Q: What are the starting sequences?

A: The target is a PaaI family thioesterase from Vallitalea: MDMKNVVLKDDYIEARIDITDFYDQSYGIVHGGLTITFAETLAGLGSKNILDEDYMAVGQNITANHLRPKKIGGFLQGIGRLIHRGKRTHLWTIEIKDEKNKLISIVNVTNAIMELYSIKLEKGEK

The starting design is a 63-residue minibinder: SEVEYLRAELEALLAEYGRSLKVAEQIAKRQGSERLERLAEKVASDYRRIAEEYERALEEEEQ

Backbone model:
């Protein structure tokens, strides 16, 4: 996934991906999984941008509404806004639009915020 | 089992962070900002730590 024209701020991330024939899954229509993966990546980068090195963001929940099919060609623009910045939770809303500024999908990504050492868990320390 | 569950979680994290790392490195190289470079370094650090725990879980699962 080749992201271009990235804008990165504390509560905002925006990027574009060009839609080539490589993304053709069936009948010239982009698979909904691409928009989910795009949104997940934006939310992950957005959260990590504002987190200290000792913390990581882990995708906990993704909810997507696919509103319009995307045909091969053109591009998708992802526009992510940080709706909630909690100590243990970030909530991002990502709007995904096509080159004609039509809304393709809205994706809500909940990231769990955890300290890096906690991924060892009690099992890893045994 | 608990080990199989942990390994699966770490595998999913590696996939997520592997994609994010590739993207972050490409963006930092293409756009060249200090903010994007620091982001790429942070993601790389996370990826390495997750990979270490994944390797440990794999070894334990094979026991």
């Amino acid at each position: 996934m080749d992201m271009k024209n990235v804008v990165l701020k504390d509560d905002y991330i925006e990027a574009r991906i060009d839609i080539t024939d490589f993304y053709d899954q069936s009948y010239g229509i982009v698979h909904g999984g691409l928009t989910i993966t795009f949104a997940e990546t934006l939310a992950g980068l957005g959260s990590k941008n504002i987190l200290d090195e000792d913390y990581m963001a882990v995708g906990q929940n993704i909810t997507a509404n696919h509103l319009r099919p995307k045909k091969i060609g053109g591009f998708l623009q992802g526009i992510g806004r940080l709706i909630h910045r909690g100590k243990r939770t970030h909530l991002w809303t990502i709007e995904i639009k096509d080159e004609k500024n039509k809304l393709i999908s809205i994706v809500n990504v909940t990231n769990a915020i955890m300290e890096l050492y906690s991924i060892k868990l009690e099992k890893g320390e045994k | 089992s608990e080990v199989e569950y942990l390994r699966a979680e770490l595998e999913a994290l590696l996939a997520e962070y592997g994609r994010s790392l590739k993207v972050a490195e490409q963006i930092a190289k293409r756009q060249g900002s200090e903010r994007l470079e620091r982001l790429a370094e942070k993601v790389a650090s996370d990826y390495r730590r997750i990979a270490e725990e994944y390797e440990r879980a794999l070894e334990e699962e094979e026991q």

All structures and outcomes here are computed: a model's assessment of the interface judges each change, and nothing is measured experimentally.

Q: How does the binder sit?

A: It lays two helices against the target. From helix 1, Y17 rests on target M56, V23 on target M3 and T41, and R30 and Q31 reach the target's N-terminal stretch. From helix 2, L39 and K42 meet the region around target K48, while R49, I50 and E53 face the target's C-terminal end. Each trial is compared with the working design, the best so far.

Q: The first trial is Q31I, in helix 1. What happens?

A: The design ranks far lower. Binder Q31 lies against target V6 and hydrogen-bonds to its backbone, which isoleucine's side chain cannot do. Losing that bond may be the cause, but the model cannot place the variant reliably, so its contacts are unknown.

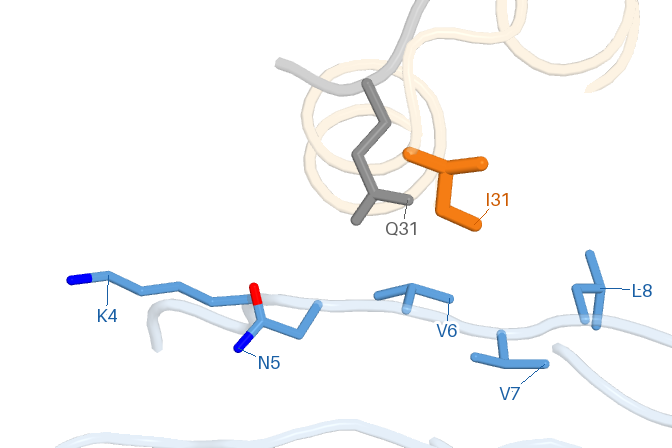
Q31I overlaid on the earlier pose near target N5 and V6, with the old side chain gray, the new one orange and target residues blue. The close-ups each come from a single predicted structure, whose polar contacts are dashed; the description keeps to bonds found in a majority of the models.

Q: What about Y17H, in the same helix?

A: Computed binding goes down sharply. The tyrosine covers target M56 and hydrogen-bonds to the backbone of target A57. Histidine is smaller and more polar, so it may suit this greasy spot poorly, though there is no dependable pose to confirm that.

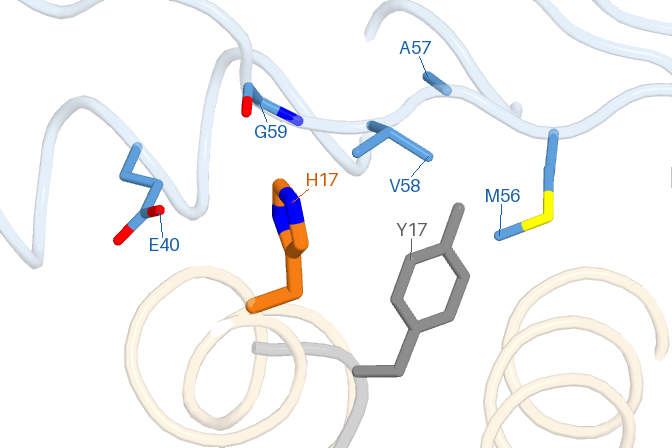
Y17H overlaid on the earlier pose, beside target M56, A57 and V58.

Q: How does I50M fare, in helix 2?

A: It ranks about the same and is not kept. Methionine touches target M56 and I119 just as isoleucine does, so either hydrophobic side chain seems to serve. Small contact shifts elsewhere bring no net gain.

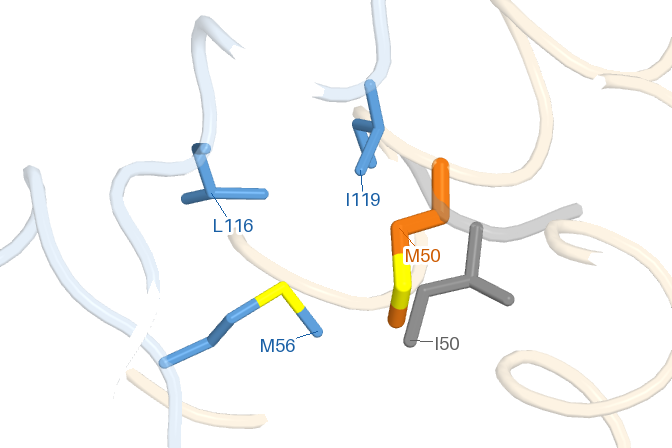
I50M with target M56, L116 and I119.

Q: And E53M, one turn further along the binder?

A: Predicted affinity increases, and this becomes the working design. The glutamate lies against target I119 and K120, whereas methionine settles on target L116. An uncharged, flexible side chain plausibly suits this largely hydrophobic patch better. Binder R49 also gains a hydrogen bond to the backbone of the target's own E53.

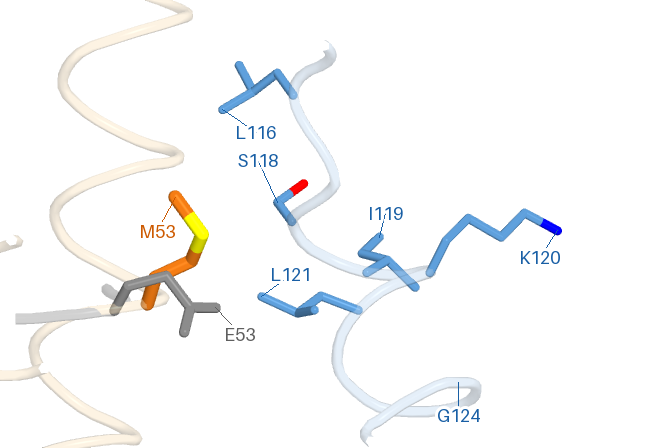
E53M with target L116, I119 and K120.

Q: What does I27T do in helix 1?

A: Computed binding holds steady, so isoleucine stays. The smaller, more polar threonine keeps the contact with target V6 but loses target M3, while binder V23 picks up target L45. Touching M3 from here appears dispensable.

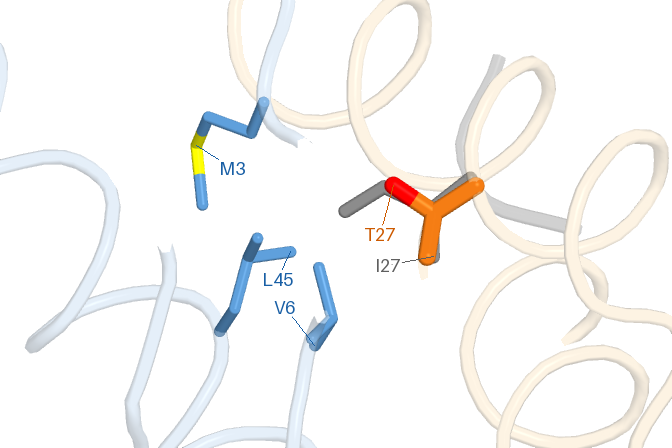
I27T with target M3, V6 and L45.

Q: What about its neighbor, with Q26M?

A: That ranks lower. The glutamine only grazes target M1 and D2, while methionine presses against D2. A nonpolar group beside an aspartate may be a poor match, even though it adds contact.

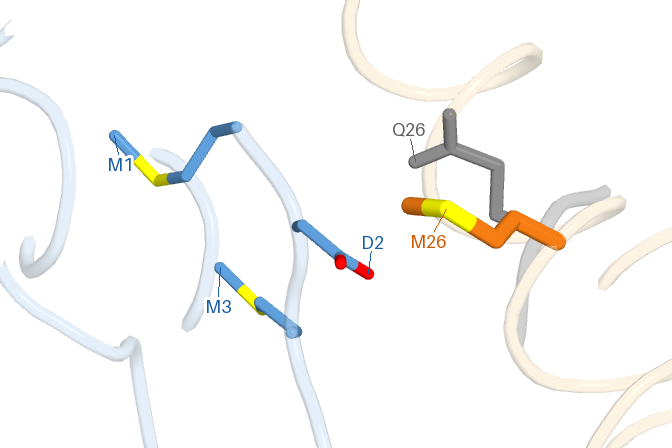
Q26M with target M1, D2 and M3.

Q: R56E reverses a charge in helix 2. What follows?

A: Predicted affinity is essentially unchanged, and the change is set aside. The arginine merely brushes target E122, and the glutamate brushes target L121. Charge probably matters little this far out on the rim.

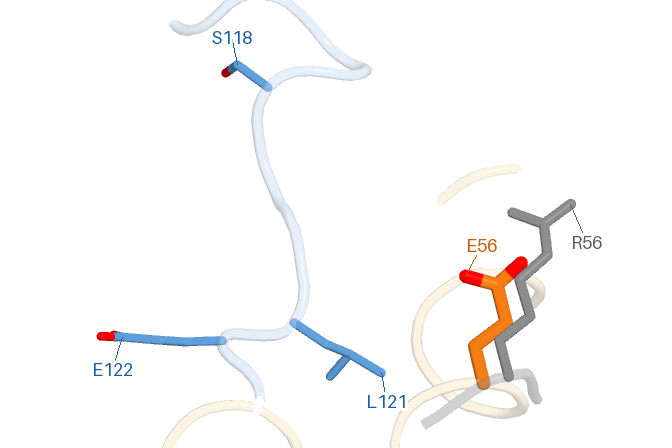
R56E with target S118, L121 and E122.

Q: What happens with M53A?

A: Computed binding goes down. Alanine gives up methionine's contact with target L116 and scarcely reaches target I119. This suggests that methionine contributes through its own nonpolar bulk, beyond simply removing the glutamate's charge.

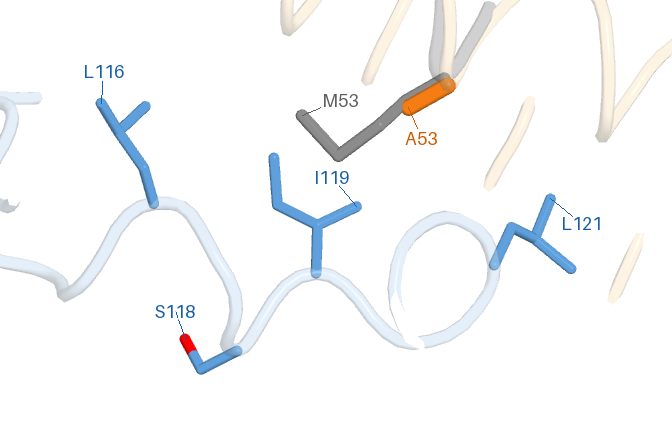
M53A with target L116 and I119.

Q: And R30M, back in helix 1?

A: The variant ranks lower. Arginine forms a salt bridge with target D2 and leans on target K4, while methionine finds no lasting partner. New contacts from binder E2 and Q26 apparently fail to replace the charge pair.

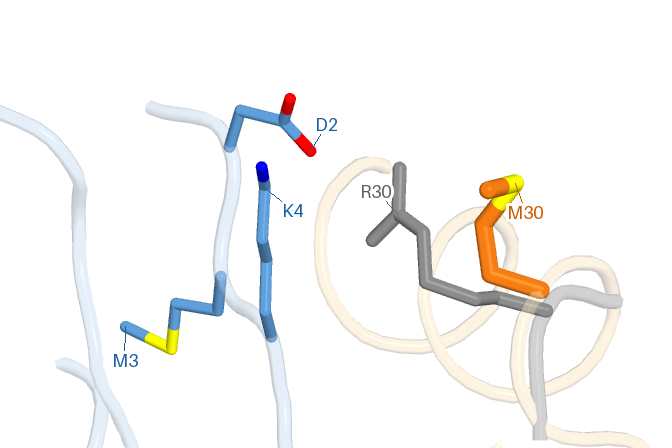
R30M with target D2, M3 and K4.

Q: How does K42M do, in helix 2?

A: Predicted affinity decreases. The lysine hydrogen-bonds to the backbone of target K48, N49 and L51, where a helix ends and free carbonyls would welcome a positive charge. Methionine still lies against K48 but makes none of those bonds, which likely explains the drop.

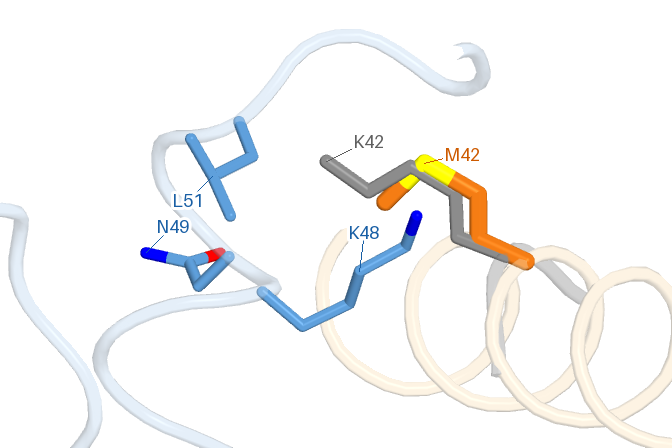
K42M with target K48, N49 and L51.

Q: What about a polar residue there, with K42S?

A: It too ranks below the working design. Serine can donate a hydrogen bond, but it hardly reaches target K48, and the backbone bonds are lost again. The site seems to need both length and a donor at the tip.

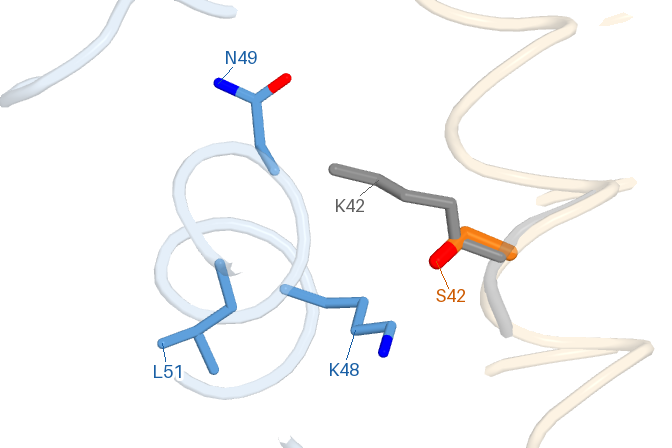
K42S with target K48, N49 and L51.

Q: What does V23K do, in helix 1?

A: Computed binding goes down steeply. Valine nestles against target M3 and T41. A long, charged lysine may crowd that space or bury its charge, but the variant's placement is too uncertain to tell.

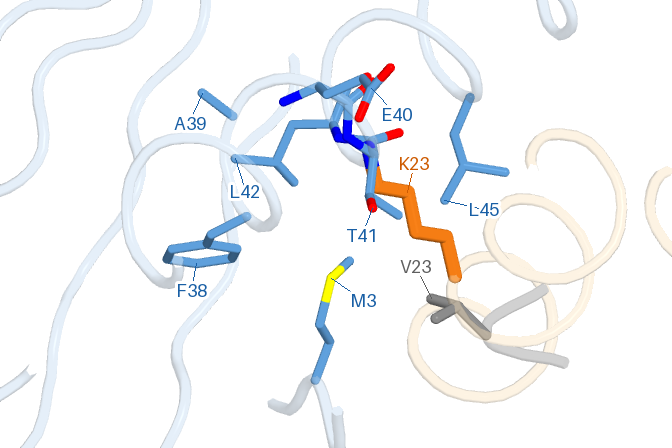
V23K overlaid on the earlier pose, near target M3, T41 and L45.

Q: Binder E16 sits near target E40, a like charge. What comes of E16I?

A: Predicted affinity decreases. The glutamate also hydrogen-bonds to the backbone of target G59, whereas isoleucine makes no consistent contact. That bond may be worth more than relief from the repulsion. Binder R56 also ends up near target K120, another like-charge pairing.

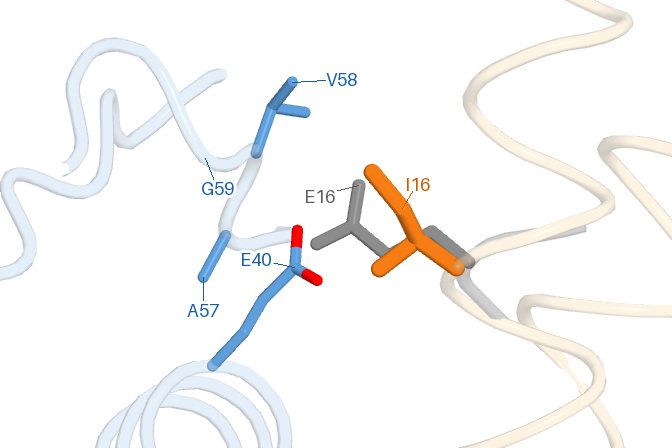
E16I with target E40, V58 and G59.

Q: And R49F, in helix 2?

A: The ranking stays about level, so arginine remains. It touches target L116 and hydrogen-bonds to the backbone of target E53. Phenylalanine loses the bond but spreads over target L116, Y117 and I119, apparently an even trade.

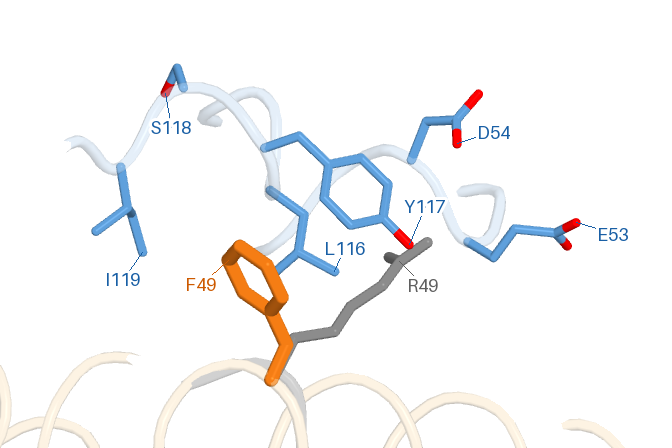
R49F with target E53, L116, Y117 and I119.

Q: How does Y17F compare, in helix 1?

A: Computed binding is about the same, and tyrosine is retained. Phenylalanine drops the hydrogen bond to target A57, keeps target M56 and adds target V58. Taken with the histidine result, this suggests that a large hydrophobic ring matters more than the hydroxyl.

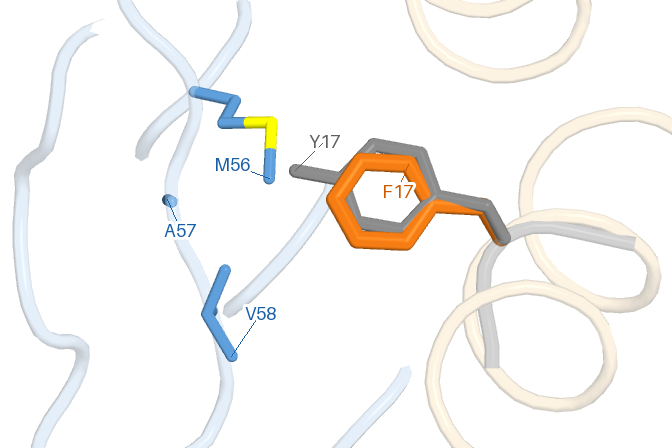
Y17F with target M56, A57 and V58.

Q: What about Y5R, near the binder's N-terminus?

A: It ranks higher and becomes the working design. Neither tyrosine nor arginine holds a contact with the target, so direct contacts do not explain the gain. Elsewhere, binder L6 and L10 now meet target I119, and binder E16 meets target K48, so the effect may come from a shift in how helix 1 sits.

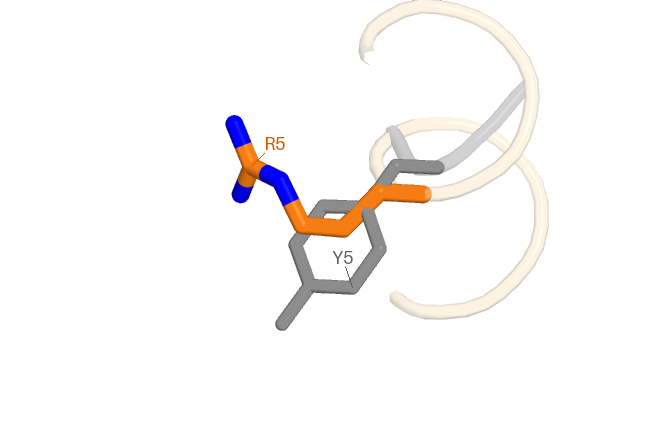
Y5R, with the old binder overlaid on the new pose and no target residue close enough to draw.

Q: Which design is best overall?

A: The one carrying E53M and Y5R, which ranks far higher than the start and has a confidently predicted interface: SEVERLRAELEALLAEYGRSLKVAEQIAKRQGSERLERLAEKVASDYRRIAEMYERALEEEEQ

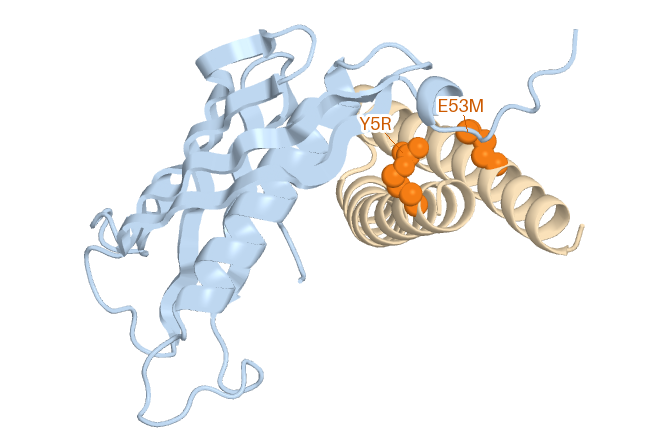
The whole final complex, with the target pale blue, the binder pale orange and the side chains changed from the start as orange spheres.

Q: What does this target want from a binder?

A: The predictions favor hydrophobic side chains held in register by well-placed polar ones. Binder position 17 suits tyrosine or phenylalanine over target M56, and position 50 takes isoleucine or methionine beside it. Position 23 prefers compact valine to lysine against target T41. Position 53 does best with methionine, which in the final design spans target L116, Y117, I119 and K120. Binder L6, L10, L13, L36 and L39 add further packing, though no trial tests them.

Among polar positions, the predictions favor Q31 and K42 for bonding to the target's backbone and R30 for pairing with target D2. They also favor E16, which in the final design forms a salt bridge with target K48. Arginine is preferred to tyrosine at position 5, for unclear reasons, while positions 27, 49 and 56 tolerate the alternatives tried.

They argue against nonpolar replacements at 16, 26, 30, 31 and 42, and against short side chains at 42 and 53. The largest predicted losses, and so the changes most to avoid, are isoleucine at 31, histidine at 17 and lysine at 23.